The patch of elicitin covered by this 81-residue minibinder is largely helical. It offers exposed leucines and a proline for greasy side chains to lean on, interspersed with serines, aspartates and backbone groups available for hydrogen bonds. Every structure and outcome below comes from computation, and none has been checked at the bench.

The target, an elicitin from Peronospora: MNTYFTFAVAALSIISSVYAEKTYNQMDCMPEETQKSYLLLSPMLSDVNLDTCSKKTNFNLMSSTSLPSEKKTKEMCAAKECVMLIDKIKALGPVDCKVLIPTSNLKVNILEMTSTFDSKCKTNDHFGVHAYEG

The starting binder: MFEEIEKLIDEYREKNPDASISEVMRKLYKLLGESHPEYKELKEVGDKSGPTEESVEKMKEIFKGSPELFELIREILRKLQ

Predicted structure:
Amino acid sequence: MNTYFTFAVAALSIISSVYAEKTYNQMDCMPEETQKSYLLLSPMLSDVNLDTCSKKTNFNLMSSTSLPSEKKTKEMCAAKECVMLIDKIKALGPVDCKVLIPTSNLKVNILEMTSTFDSKCKTNDHFGVHAYEG
Amino acid sequence: MFEEIEKLIDEYREKNPDASISEVMRKLYKLLGESHPEYKELKEVGDKSGPTEESVEKMKEIFKGSPELFELIREILRKLQ
């Protein structure tokens, strides 16, 4: 169970990354946008990278009630299956609005999540805690 | 409409209580493709480790034409929670 112990911090951290790169639409998706988002996500439910990413990091978009914390995001960046999953979703052209994930009630802008993830992974790899590991 | 498939998924989950979401969904897509000609392309996705960009586009067309499939997926996901 990915519980709520860090979800408030995770939400703030994700939002901060948006300030650095682009502005993303924070309005809820219209019905047609929601349908388009579900059409994108339903095939991805079968992707084995969803399993392996979840197993390695305890984050699963379909069941988590919050976006990943900065710590969780760093773990996901280190898991190639999470990176592959996010890259596949990003390539499908997610809609720029907040869609309700019906299984978790999380509202998430999937374009924002997938677009800022790549930037966060580069930052964590080059400037963060890894600067001292030599 | 999907009673037999739901039964088979329930049986699969009983025999595989630790099955992940994607394992169940791959099984579901395989069963749909095996039993319904209009969903035959889903079987290939269910037999593999996940969709490719090409197969996702084919699946999107199937799902667009079949709102009852979304309801089936929603119900199965509800059971996995």

Each candidate mutates the best design so far, the template, and is compared with it.

What does M25F+V56S do to the starting binder? Met25, in its second helix, rests on target Leu45 and Ser46, while Val56, in its fourth, touches target Pro43 and Leu92. The candidate comes out ahead in the prediction and becomes the template. Both new side chains keep those partners, and the binder's Glu53, Glu57 and Lys60 gain contacts around target Ala91 and Leu92. The smaller serine may let the fourth helix settle closer.

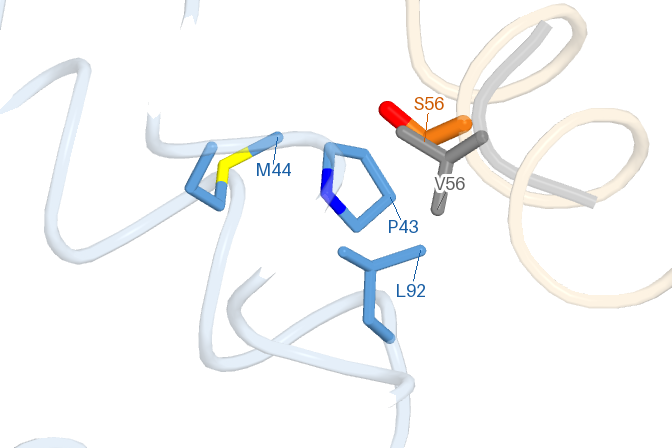
V56S beside target Pro43, Met44 and Leu92, with the old side chain gray, the new one orange and the target's residues blue. Each close-up shows one of several predicted models, with close polar atoms joined by dashes; some don't hold up in repeat predictions, and the text doesn't count them.

How about swapping two lysines with K60M+K64E? Lys60 touches target Leu40 and hydrogen bonds to the Leu92 backbone, and Lys64 lies against target Leu39. This pair comes out ahead and is carried forward. Met60 gives up the hydrogen bond but spreads across target Leu39, Leu40, Pro43 and Leu92, while Glu64 stays on Leu39. An uncharged, flexible chain plausibly suits this oily patch, though either mutation could be responsible.

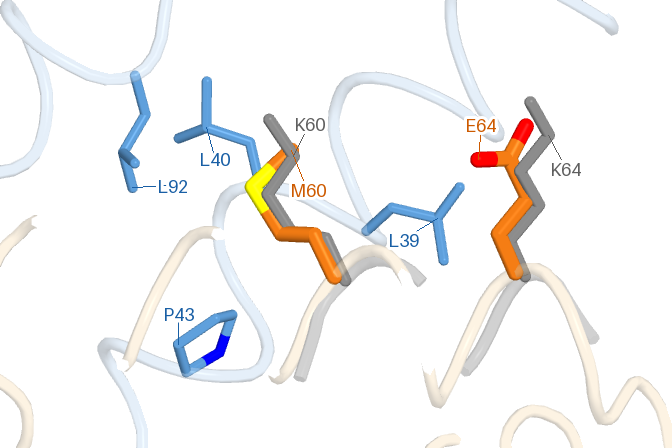
K60M and K64E with target Leu39, Leu40, Pro43 and Leu92.

Where does F25M+G50L+E64Q+L77R lead? Phe25 sits on target Leu45 and Ser46, Gly50 grazes Ser46 and Asp47, Glu64 meets Leu39, and Leu77 nestles among Leu45, Met62, Pro102 and Thr103. The prediction puts it far behind, with no reliable binding mode. Methionine already served at position 25, so likelier culprits are a charged arginine in greasy surroundings or a leucine crowding the glycine's loop.

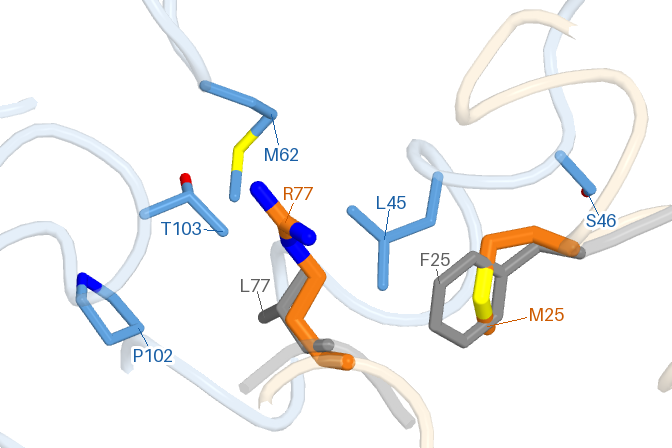
L77R and F25M, overlaid on the template's pose, near target Leu45, Ser46, Met62, Pro102 and Thr103.

Do the conservative swaps of E53Q+F63Y+R74K matter? Glu53 touches target Ala91, Phe63 covers Ser42 and Pro43, and Arg74 leans on Tyr38. The candidate comes out far behind. All those contacts survive, and Tyr63 even adds target Leu39, so the contacts leave the drop unexplained. Burying tyrosine's hydroxyl is one possible cost.

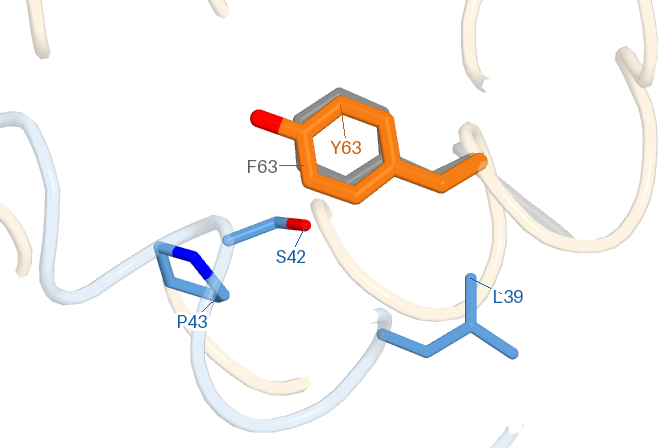
F63Y against target Leu39, Ser42 and Pro43.

What happens with F25W+S49Q+M59Q+E64S? Besides Phe25 on target Leu45 and Ser46 and Glu64 on Leu39, this replaces Ser49, whose backbone hydrogen bonds with that of target Val48, and Met59, which rests on Pro43. It lands far behind, and the model cannot place the binder with confidence. Tryptophan may be too bulky, or glutamine too polar a partner for the proline ring.

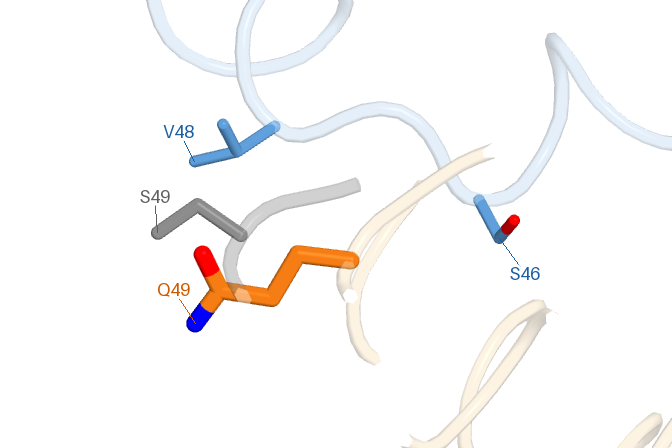
S49Q near target Ser46 and Val48.

And S20G+D47E+E53P+S56R? Ser20 hydrogen bonds to target Asp51, the binder's Asp47 has no lasting partner, Glu53 touches target Ala91, and Ser56 meets Pro43 and Leu92. This set comes out ahead and takes over as the template. Arg56 keeps both partners, so that position need not be small, while Glu47 and Pro53 stay clear of the target. Gly20 only brushes Asp51, but the binder's Ile21 now reaches target Leu50 and bonds to Asp51 through its backbone, and Ser22 bonds to the target's Asp47 backbone. Despite a few contacts lost elsewhere, glycine's flexibility may seat the start of the second helix better.

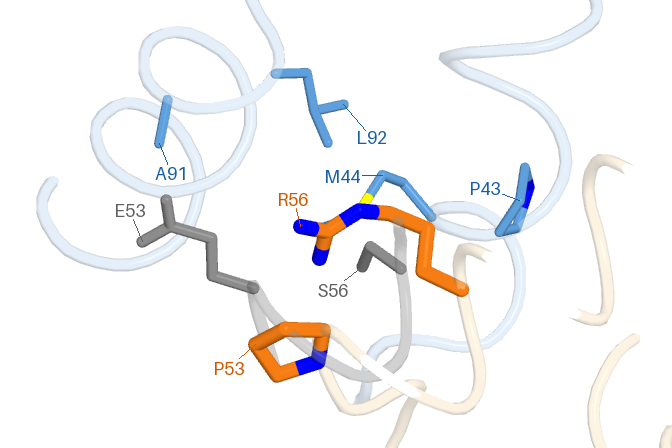
S56R and E53P with target Pro43, Met44, Ala91 and Leu92.

What comes of D18G+R26L+L77V? Asp18 skims target Lys55, Arg26 lies on Ser46 and Val48 and hydrogen bonds to the Ser46 backbone, and Leu77 touches Leu45, Met62 and Thr103. The result is far behind the template. Leu26 cannot make arginine's bond, Val77 falls short of Met62, and the binder's Ser22 and Tyr29 lose bonds to the target backbone. A weakened polar network is a likely reason.

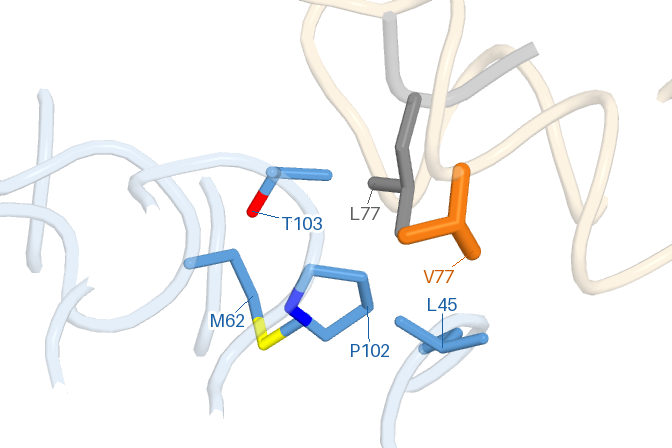
L77V among target Leu45, Met62, Pro102 and Thr103.

How does F63L+R74Q fare? Phe63 covers target Ser42 and Pro43, whereas Arg74 only grazes Tyr38 and Pro102. The pair comes out far behind, without a trustworthy pose. As with the earlier tyrosine, phenylalanine's flat, nonpolar ring may be hard to replace, but both candidates also remove Arg74.

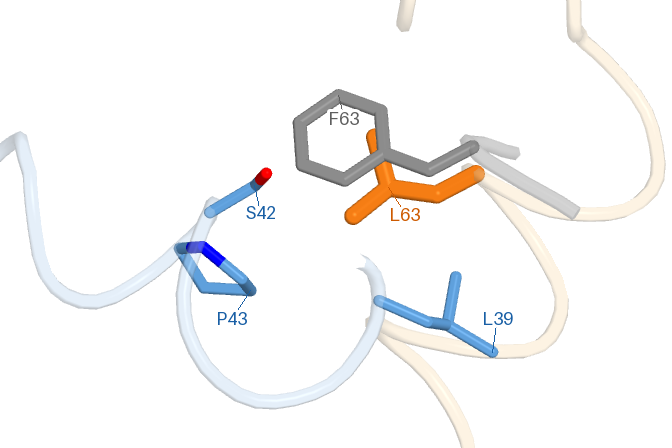
F63L, superimposed on the template's pose, by target Leu39, Ser42 and Pro43.

What about R26L+S49I+E64K? Arg26 bonds to the backbone of target Ser46, Ser49 to that of Val48, and Glu64 rests on Leu39. In the prediction this falls far behind, and no convincing complex forms. Leu26 again removes a hydrogen bond donor, and branched isoleucine may distort the loop at position 49. Lys64, present at the start, seems less suspect.

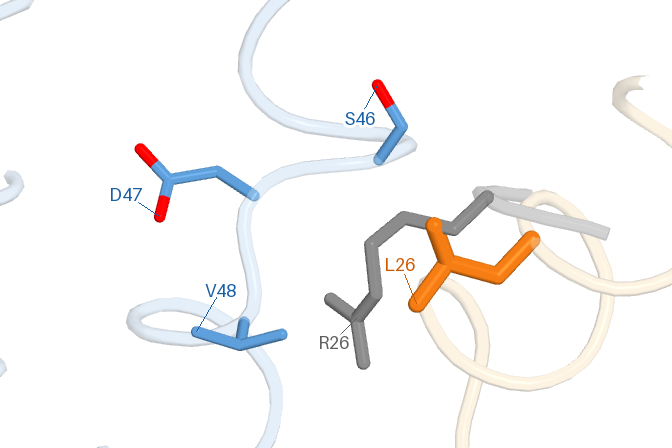
R26L beside target Ser46, Asp47 and Val48.

What is the effect of F25A+L77I? Phe25 now touches only target Leu45, which Leu77 also contacts along with Met62 and Thr103. The candidate comes out about level, so the template stays. Ala25 still reaches Leu45, and Ile77 keeps Leu45 and Thr103, though Phe63 and Gln81 of the binder lose some packing. The large ring at position 25 appears dispensable here.

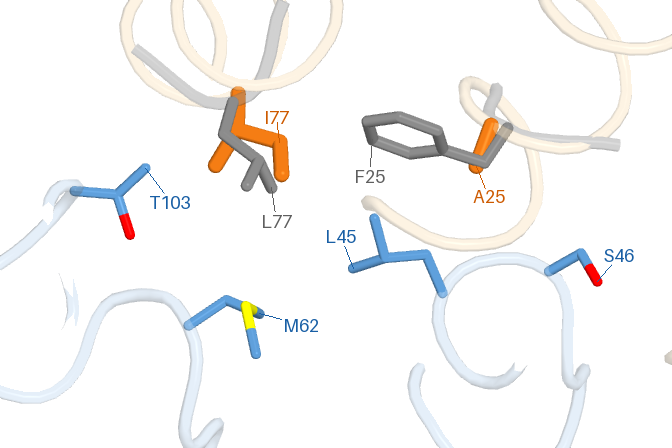
L77I and F25A with target Leu45, Ser46, Met62 and Thr103.

Does G20P+R74Y shift anything? Gly20 makes only glancing contact with target Asp51, as does Arg74 with Tyr38 and Pro102. It comes out far behind, with the binder's placement uncertain. Such light contacts explain little, but proline could force the loop before the second helix out of shape.

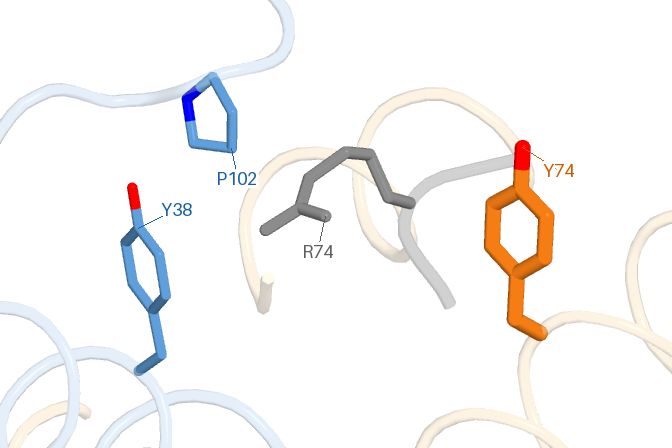
R74Y, laid over the template's pose, near target Tyr38 and Pro102.

What follows from S22E+F25A? Ser22 touches target Ser46, bonds to the Asp47 backbone, and holds Asp51 through both its hydroxyl and its backbone. Phe25 sits on target Leu45. The prediction leaves this pair far behind and finds no dependable pose. Since Ala25 was tolerated alongside Ile77, suspicion falls on Glu22, which replaces a compact hydrogen bond donor with a negative charge beside two aspartates.

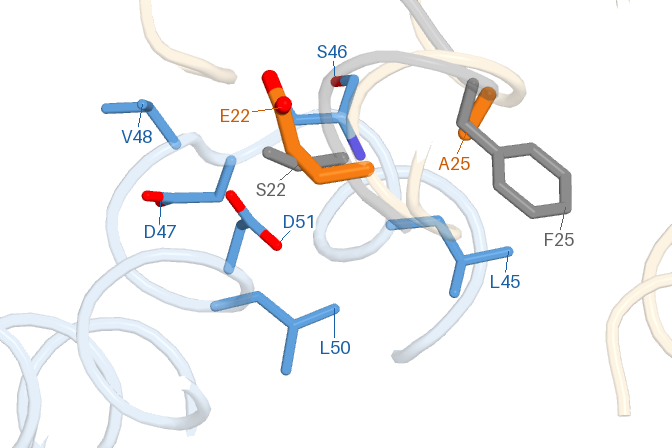
S22E and F25A by target Leu45, Ser46, Asp47, Val48, Leu50 and Asp51.

How does S49N+Q81T compare? Ser49 pairs its backbone with target Val48, and the terminal Gln81 touches Thr103 and bonds to its backbone. The two designs come out roughly even, and the template is kept. The binder's Asn49 still bonds to Val48 and adds target Asp47 and Lys88, while Thr81 trades Thr103 for Ser63. Gains and losses may simply cancel.

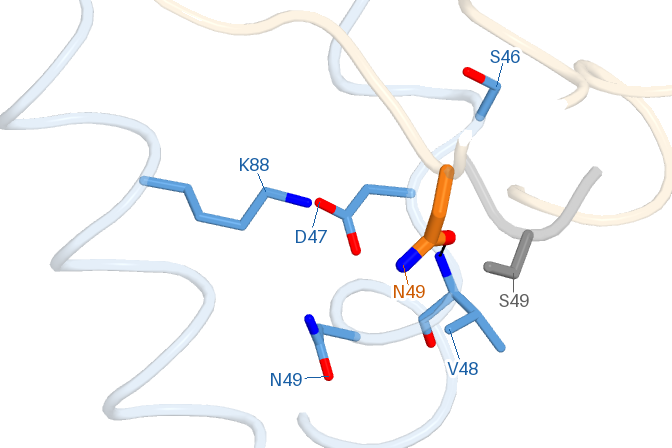
S49N with target Ser46, Asp47, Val48, Asn49 and Lys88.

Where does G20S+F25L end up? Gly20 brushes target Asp51, and Phe25 leans on Leu45. This candidate comes out far behind. Leu25 keeps Leu45, but the restored serine does not recover its old hydrogen bond. The binder's Ile21 loses target Leu50, and both Ile21 and Ser22 lose backbone bonds to Asp51. That supports a role for glycine in positioning this segment, although Leu25 may contribute.

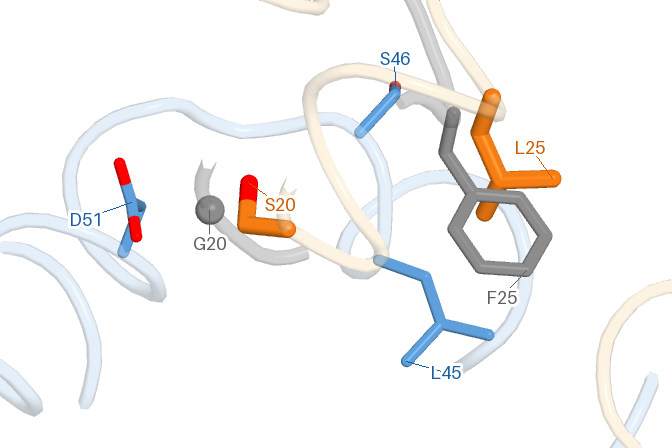
F25L and G20S near target Leu45, Ser46 and Asp51.

What does S49D+S66N+I76V bring? Ser49 rests on target Val48 with their backbones bonded, while Ser66 and Ile76 have no persistent target contact. It comes out ahead in the prediction and becomes the template. Asp49 makes the same contacts, and Asn66 and Val76 remain off the interface. The contacts do not account for the gain, which might come from within the binder's own fold.

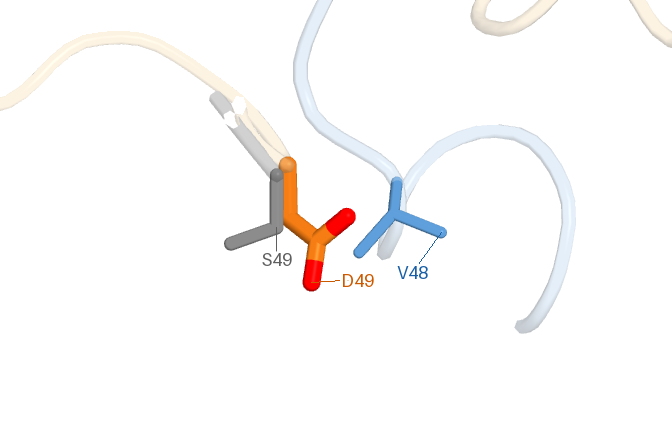
S49D next to target Val48.

And what of S22V+F25K+V45S? Ser22 bonds to target Asp47 and Asp51, Phe25 touches Leu45, and the binder's Val45 grazes target Ser46. The candidate comes out far behind, with no credible docked arrangement. Valine lacks serine's hydroxyl and lysine puts a charge against a leucine, so either could be at fault.

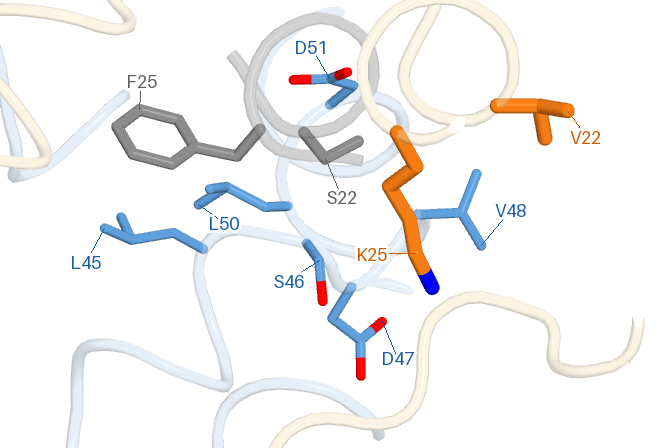
S22V and F25K, overlaid on the template's pose, near target Leu45, Ser46, Asp47, Val48, Leu50 and Asp51.

The best design overall is the template made by S49D+S66N+I76V. It comes out far ahead of the start in the prediction, with a confidently modelled interface.

Its sequence: MFEEIEKLIDEYREKNPDAGISEVFRKLYKLLGESHPEYKELKEVGEKDGPTPESREKMMEIFEGNPELFELIREVLRKLQ

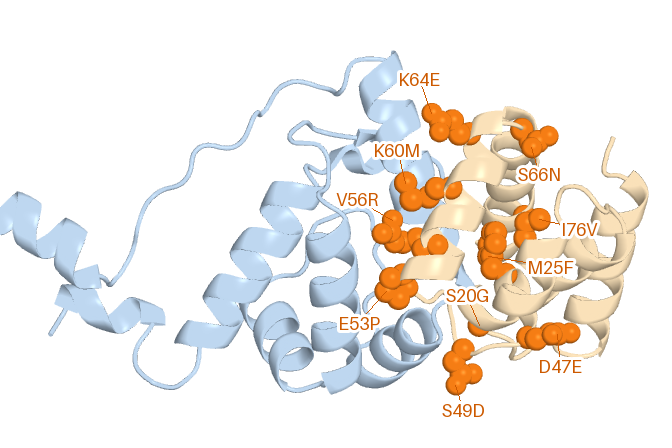
The final complex, with the target pale blue, the binder pale orange and side chains that differ from the start as orange spheres.

So what does this elicitin want from a binder? The predictions favor a polar anchor beside a nonpolar sheet of contacts. For the anchor, Gly20 precedes Ile21, Ser22 and Glu23, whose backbones bond to target Asp51, with Ser22 adding its hydroxyl. Arg26 and Tyr29 bond to the target backbone at Ser46 and Ser42, and a short polar residue at binder position 49 pairs with target Val48.

On the nonpolar side, the favored binder sets Met59, Met60, Phe63 and Phe70 over target Tyr38, Leu39, Leu40 and Pro43. It covers target Leu45 with phenylalanine or alanine at position 25 and leucine or isoleucine at 77. Because mutations came in groups, individual blame is uncertain, but the predictions argue against replacing Ser22, Arg26, Phe63 or Arg74, restricting the loop at Gly20, or pushing charges against target Leu45.